Reshaping a minibinder against a RimI-like acetylase

The surface that this binder covered was mostly helical: a run of leucine, valine and methionine side chains, interspersed with polar and charged groups and bordered by loops. It belonged to a ribosomal protein S18 acetylase RimI-like enzyme from Pseudomonadota. Every structure and binding effect here was a computed estimate, and none was measured.

The target sequence, possibly one domain of the protein, was: MTLSTLHIRDAGAADEAFFASLYRSTRDDLLALPADPSVIDGLIAMQHRLQVAGYRNSYPQAVYQVLERDGVAVGRLVTAAADGVIRVVDIAVLPSARRTGLAVDVLRRLQAQAAGARHAVALSVRQDNVAARHLYEALGFAVDSEDTMRLELHWRAQTGVQPPADSSWADT

The starting minibinder, 68 residues long, was: MKKKKFKNISDAFAFKVEELQEYKDSFSDDESEEFVSKEAKNLIKLIKKFGDKDSKENIKILKKIFKL

Backbone model:
Amino acid sequence: MTLSTLHIRDAGAADEAFFASLYRSTRDDLLALPADPSVIDGLIAMQHRLQVAGYRNSYPQAVYQVLERDGVAVGRLVTAAADGVIRVVDIAVLPSARRTGLAVDVLRRLQAQAAGARHAVALSVRQDNVAARHLYEALGFAVDSEDTMRLELHWRAQTGVQPPADSSWADT
Amino acid sequence: MKKKKFKNISDAFAFKVEELQEYKDSFSDDESEEFVSKEAKNLIKLIKKFGDKDSKENIKILKKIFKL
Repeated sequence: MTLSTLHIRDAGAADEAFFASLYRSTRDDLLALPADPSVIDGLIAMQHRLQVAGYRNSYPQAVYQVLERDGVAVGRLVTAAADGVIRVVDIAVLPSARRTGLAVDVLRRLQAQAAGARHAVALSVRQDNVAARHLYEALGFAVDSEDTMRLELHWRAQTGVQPPADSSWADT
Repeated sequence: MKKKKFKNISDAFAFKVEELQEYKDSFSDDESEEFVSKEAKNLIKLIKKFGDKDSKENIKILKKIFKL
């Protein structure tokens, strides 16, 4: 239980350095190699450029947002909405902000947004990421399909539950 | 494409070659082809500067794939 304020804002050009630093924080696999730091940094930067270009190509209408806690950037959210589905393309949080409820808060906000528009929320998770699978299950996500490596999950607001009599759907 | 734990820098280089090939196979527009060819040239530079003997085969592979 935290009273910290999570703010989600659109990303701009000024956030590019933060995104590079955030991406680096996800690459302990490369950072652990006993090699010249400049080659490690080169590989990390290259993979980050590939991610950016790949997202642009696969999700040209994606929205990039910064996750802030108490005015400080701590993460990034990438979503793509199409055909009645809000896809969580990526969610990343700095190590210092992990396990603080941020991801739950973000996902609940996305679920509220989708419910108001009668959309689904979709995402993909690795089979071996047991903690994330438990989190998504607790938030009501269900399996659409799977292969040996990944699960495709979706969430929809309960059908048959009548919305409140006020117009709260329009306010989300 | 699987992310794997790398034994050494040569493994990381080889995995990156695979990722560049996959990108090339996935996106064929002119902008994407220019982008991935540029990244292949960048990877060649990293291998030349920091690679070991085993890594240099990846330069030949990259040159063949991207016609460099």

The binder met the target with two helices and nearby loops. Each design made one substitution in the best design so far and was compared with it.

We began with A12L, in the binder's first helix, which was predicted to make binding worse than at the start. Ala12 had only grazed the target's Leu30, Leu33 and Leu43, whereas leucine settled against Leu30 and Leu43. More hydrophobic contact usually sounds attractive, so the contacts did not explain the loss. Alanine stayed.

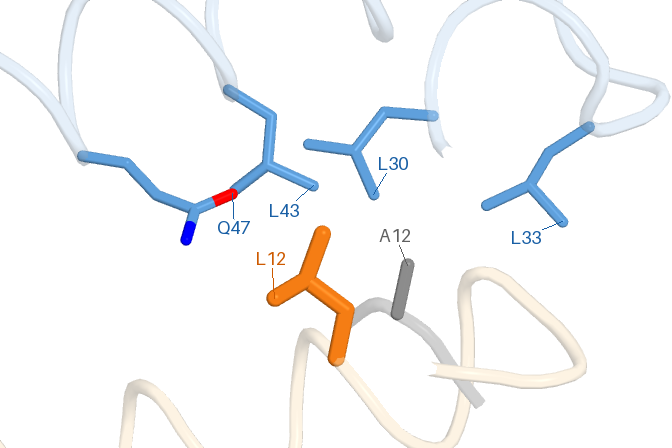
A12L, with the old side chain in gray, the new one in orange, and target Leu30, Leu33, Leu43 and Gln47 in blue. The close-ups each come from a single predicted structure, whose polar contacts are dashed; the description keeps to bonds found in a majority of the models.

The K2L variant was modelled to bind about as tightly as the best design so far. The binder's Lys2, in a loop, had no lasting contact with the target, and leucine merely brushed target Arg126. That was probably too little to matter, and the substitution was not kept.

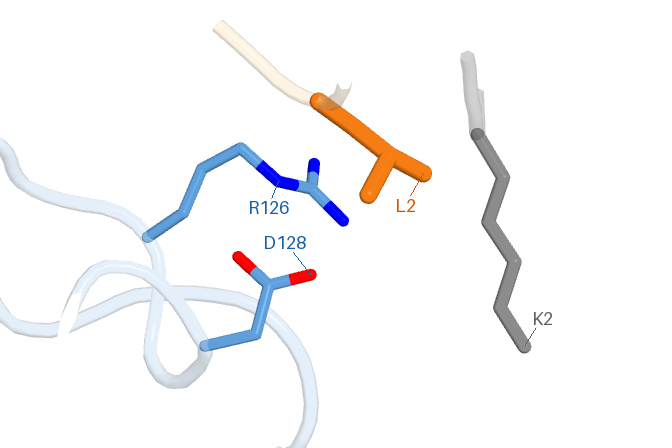
K2L near target Arg126 and Asp128, with the old binder laid onto the new pose.

In the binder's second helix, L43W greatly hindered predicted binding. The binder's Leu43 had rested against target Met46; with tryptophan there, the binder could not be placed reliably. Perhaps the large ring did not fit, though no dependable structure could show it. Leucine remained.

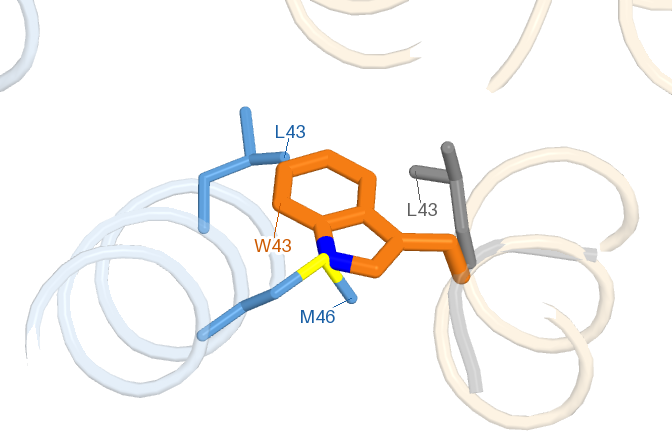
L43W laid onto the earlier design's pose, beside target Leu43 and Met46.

So, what about E19K, in the first helix? It and the best design so far were predicted to bind about the same. Glu19 had just skimmed target Gln47, and lysine found no steady partner. Reversing the charge apparently meant little when neither side chain engaged the target, and glutamate stayed.

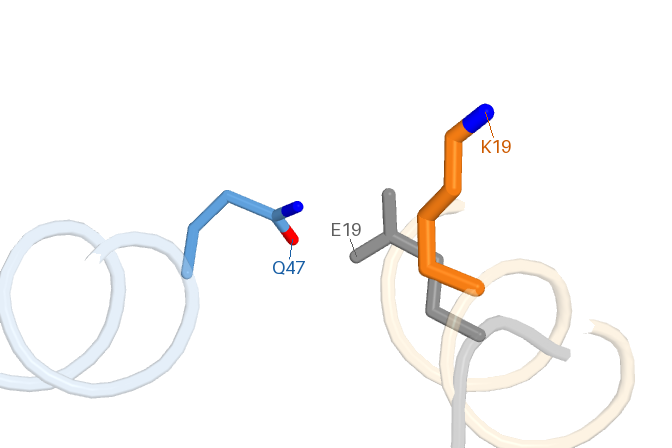
E19K beside target Gln47.

Against the best design so far, K16N won on predicted binding. Lys16, in the first helix, had lain against target Leu43 and Met46 and hydrogen-bonded to Gln47. Asparagine gave up Met46, kept the Leu43 contact and a hydrogen bond to Gln47, and also nestled against that glutamine. A short, neutral amide may have suited this partly hydrophobic spot better than a long, charged side chain. K16N was carried forward.

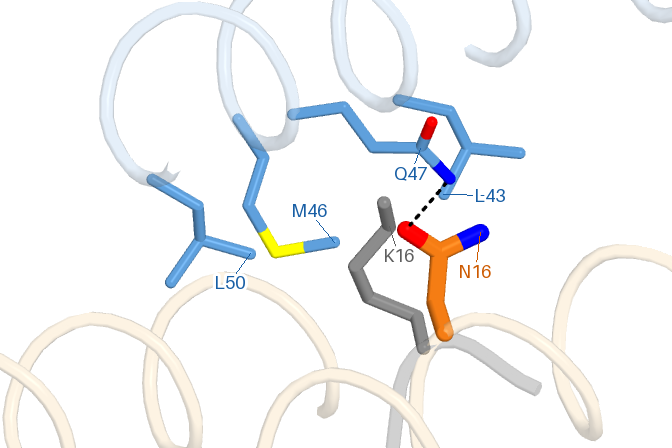
K16N among target Leu43, Met46, Gln47 and Leu50.

Y23L, compared with this Asn16 design, came out weaker in the prediction. Tyr23, in the first helix, had covered target Leu50 and Ala53 and hydrogen-bonded to Asn57; leucine reached only Leu50. Other contacts shifted too, with binder Ser26 replacing Ser32 as a partner for target Asn57. Those adjustments seemingly could not make up for tyrosine's reach and hydroxyl, so tyrosine stayed.

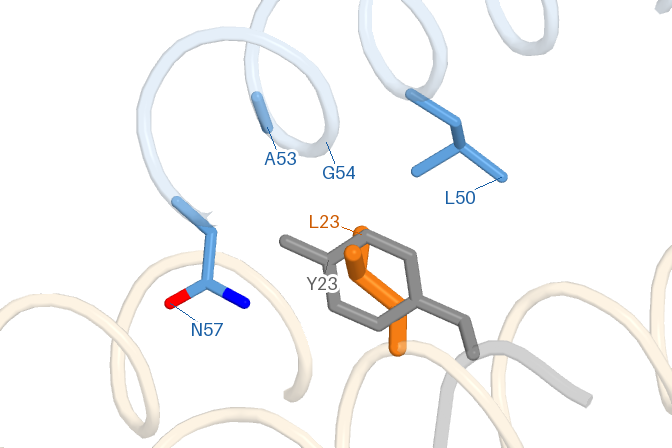
Y23L with target Leu50, Ala53, Gly54 and Asn57.

Tried again, now alongside Asn16, A12L made the binder far inferior in predicted binding. Where alanine had made glancing contacts, leucine pressed on target Asp29 and Leu30 and formed a backbone hydrogen bond to Gln47, but the binder sat in a different pose. Both attempts suggested that the extra bulk was hard to accommodate, and it was dropped again.

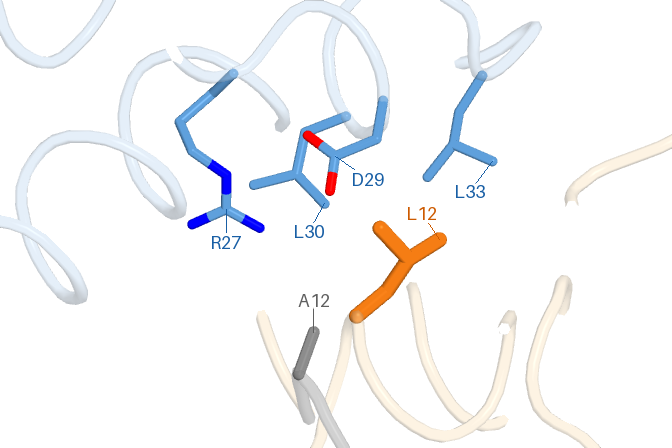
A12L near target Arg27, Asp29, Leu30 and Leu33, with the old binder laid onto the new pose.

The L43K variant was expected to bind far less tightly than the best design so far. It put a charge where the binder's leucine had met target Met46, and no trustworthy pose emerged. Together with the tryptophan result, this suggested a need for a hydrophobic side chain of moderate size. Leucine was kept.

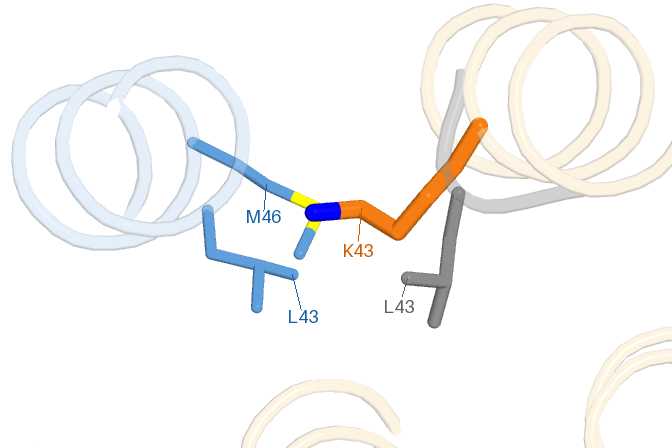
L43K laid onto the earlier design's pose, beside target Leu43 and Met46.

For this binder, L46Y was computed to be roughly neutral for binding. Leu46, in the second helix, had touched target Val39, Gly42 and Leu43. Tyrosine kept the first two, while binder Asn16 also lost its contact with target Leu43. There seemed to be room for a ring but no reward for it, so leucine remained.

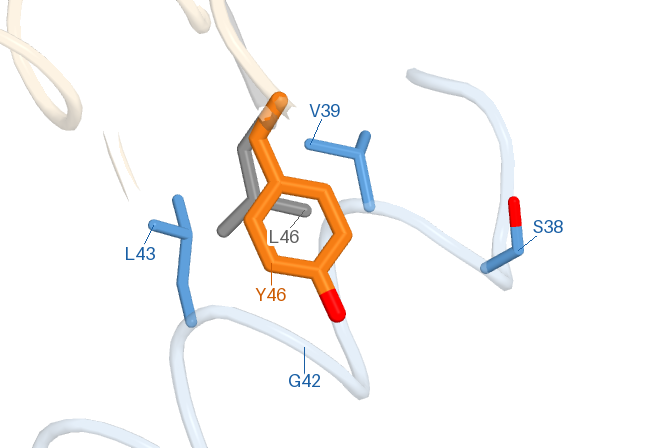
L46Y with target Ser38, Val39, Gly42 and Leu43.

Then came Y23Q versus the best design so far, and the variant was predicted to bind more weakly. Glutamine touched target Leu50 and hydrogen-bonded to its backbone, but lacked tyrosine's contacts with Ala53 and Asn57. The binder's Asn16 and Leu46 also lost some packing. As with leucine here, holding Leu50 alone appeared insufficient, and the substitution was set aside.

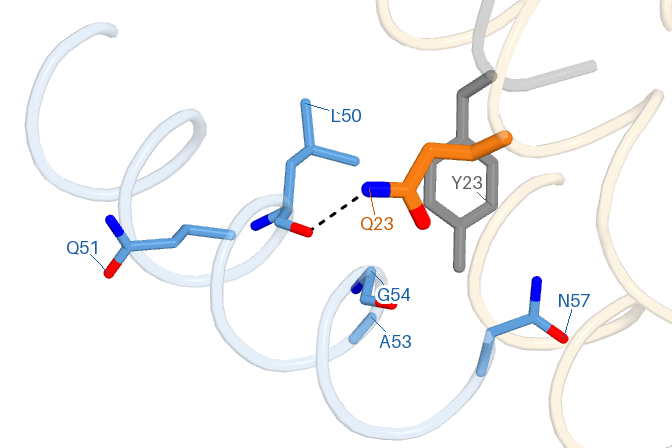
Y23Q with target Leu50, Gln51, Ala53, Gly54 and Asn57.

Against the best design so far, N8F lost heavily on modelled binding. Asn8, in the loop before the first helix, had lightly touched target Leu33. Phenylalanine lay against both Leu30 and Leu33, but the binder's pose changed. The local gain may have come at the expense of the wider fit, and asparagine stayed.

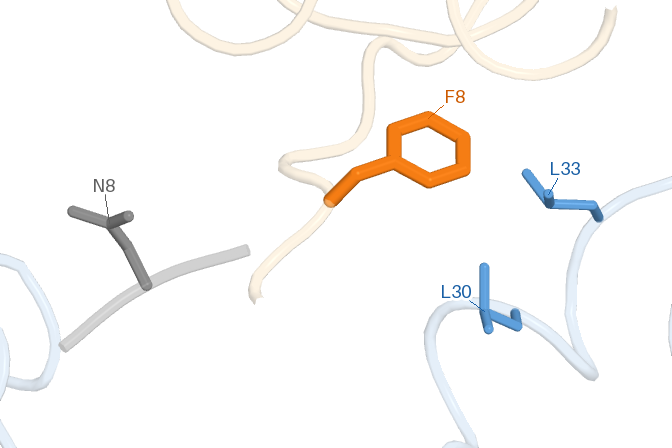
N8F near target Leu30 and Leu33, with the old binder laid onto the new pose.

F6E, set beside the best design so far, was far weaker in the prediction. Phe6, in the same loop, had leaned on target Asp29, Leu30 and Leu33. Glutamate held no stable contact, and the pose shifted. An acid was presumably a poor replacement for a ring next to two leucines and another acid, so phenylalanine was retained.

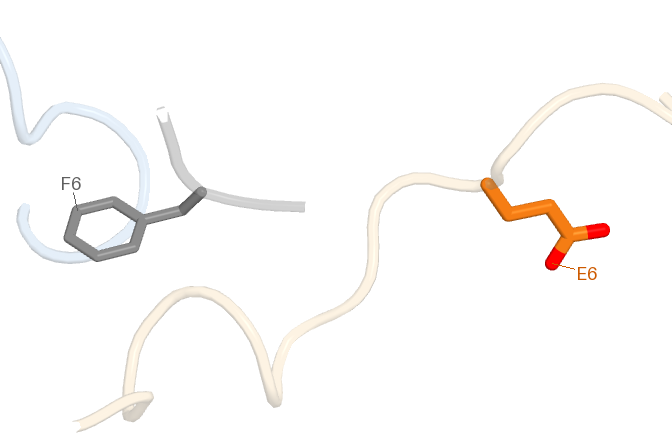
F6E with the old binder laid onto the new pose, and no target residue close enough to draw.

In terms of predicted binding, E39R left the binder much worse off. Glu39, in the second helix, had formed a salt bridge with target Arg49. The new arginine made contact with target Met46 and Arg49, but brought two positive charges together. Trading attraction for repulsion probably outweighed that packing, and the variant was discarded.

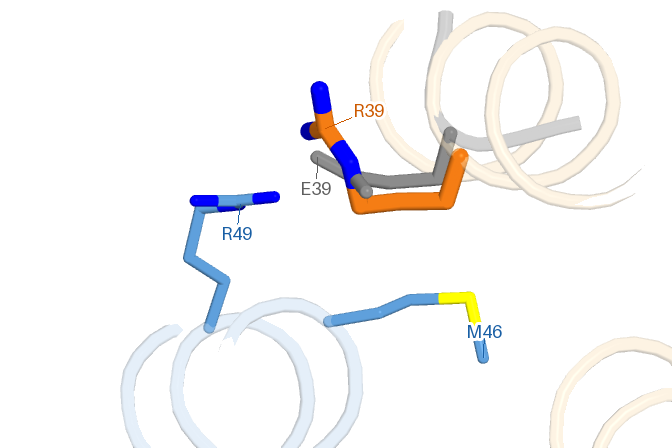
E39R beside target Met46 and Arg49.

The E39A variant was also predicted to bind far less tightly than the best design so far. Alanine lost the salt bridge and scarcely reached target Met46. Because it introduced no repulsion, the result suggested that the pairing with target Arg49 was valuable in itself. Glutamate stayed.

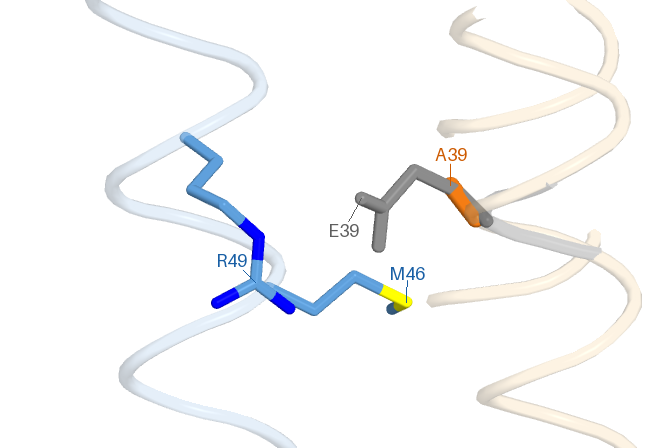
E39A beside target Met46 and Arg49.

For this binder, F35Q severely hindered computed binding. Phe35, in the second helix, had spread across target Arg49, Leu50 and Ala53, while glutamine only brushed Arg49 and Ala53. The binder's Tyr23 and Ser32 both lost their hydrogen bonds to target Asn57, and its Phe27 took over from Tyr23 on target Ala53. The Phe35 ring therefore seemed to support its neighbours as well as cover the target, and it was kept.

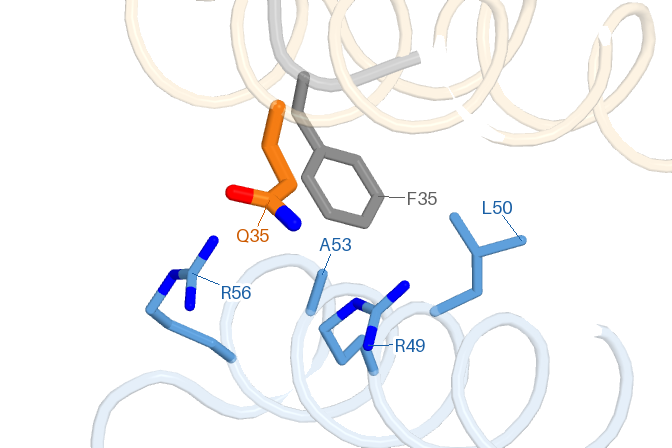
F35Q with target Arg49, Leu50, Ala53 and Arg56.

So, L20Y versus the best design so far: the variant was modelled to bind far more weakly. Leu20, in the first helix, had sat against target Leu50, and with tyrosine the binder's placement became uncertain. Crowding was a plausible cause, although there were no reliable new contacts to confirm it. Leucine remained.

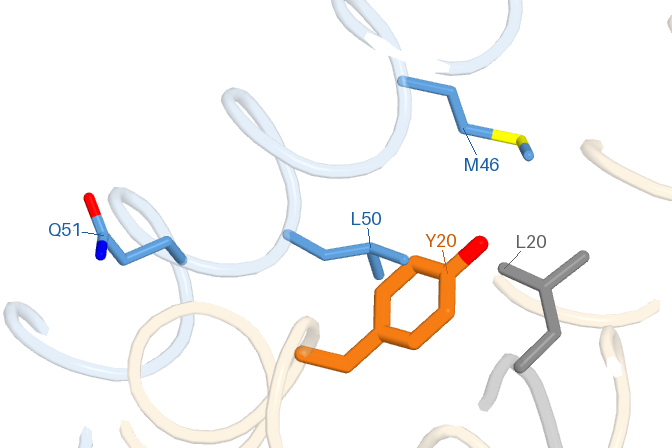
L20Y laid onto the earlier design's pose, near target Met46, Leu50 and Gln51.

Against the best design so far, E19L came out ahead on predicted binding. In this background, the binder's Glu19 had only grazed target Leu50; leucine rested against Gln47. Binder Asn16 gained a hydrogen bond to the backbone of target Leu43, and binder Leu20 reached target Met46, though binder Ile9 left target Ala35. Since lysine here had earlier made little difference, the gain probably came from nonpolar packing rather than simply removing the negative charge. E19L was kept.

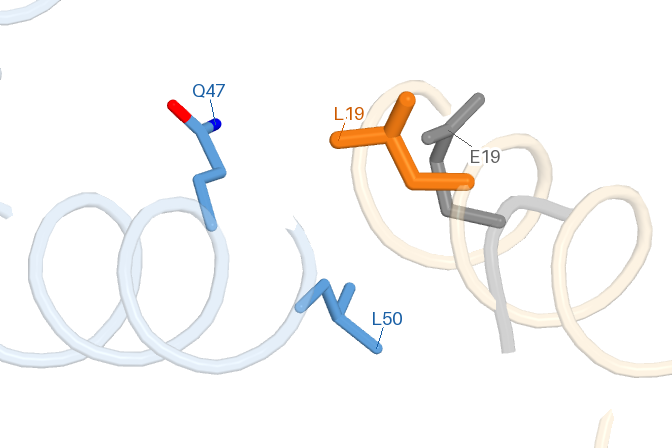
E19L beside target Gln47 and Leu50.

The best design overall thus carried K16N and E19L. It was predicted to bind far better than the start, with a confidently modelled interface.

Its sequence was: MKKKKFKNISDAFAFNVELLQEYKDSFSDDESEEFVSKEAKNLIKLIKKFGDKDSKENIKILKKIFKL

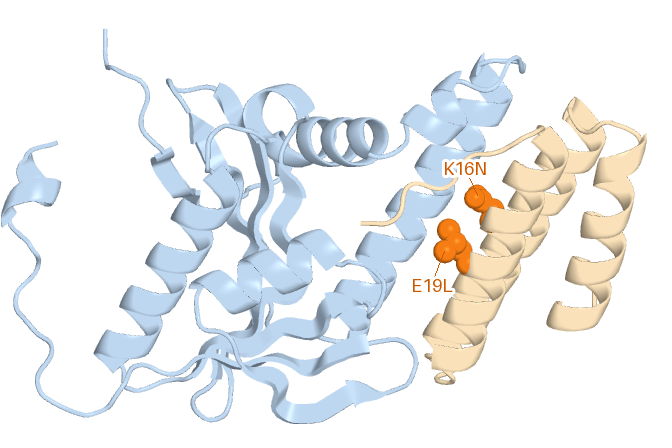
The whole final complex, with the target in pale blue, the binder in pale orange, and the K16N and E19L side chains as orange spheres.

What, then, did this target want? The predictions favored moderately sized hydrophobic side chains, leucines, at binder positions 20 and 43, over target Met46 and Leu50. They favored aromatic rings at the binder's Phe6, against target Leu30 and Leu33, and at its Tyr23 and Phe35, over target Leu50 and Ala53, with the tyrosine also bonding to Asn57. Target Arg49 called for an acid at binder position 39, and target Gln47 was best served by a small amide at position 16 and a leucine at 19. Binder positions 2 and 46 tolerated the substitutions tried, without benefit.

The predictions argued against removing those rings or that acid, against large rings at binder positions 20 and 43, and against lysine at 43. They also discouraged added hydrophobic bulk at positions 8 and 12, where more local contact came with weaker predicted binding.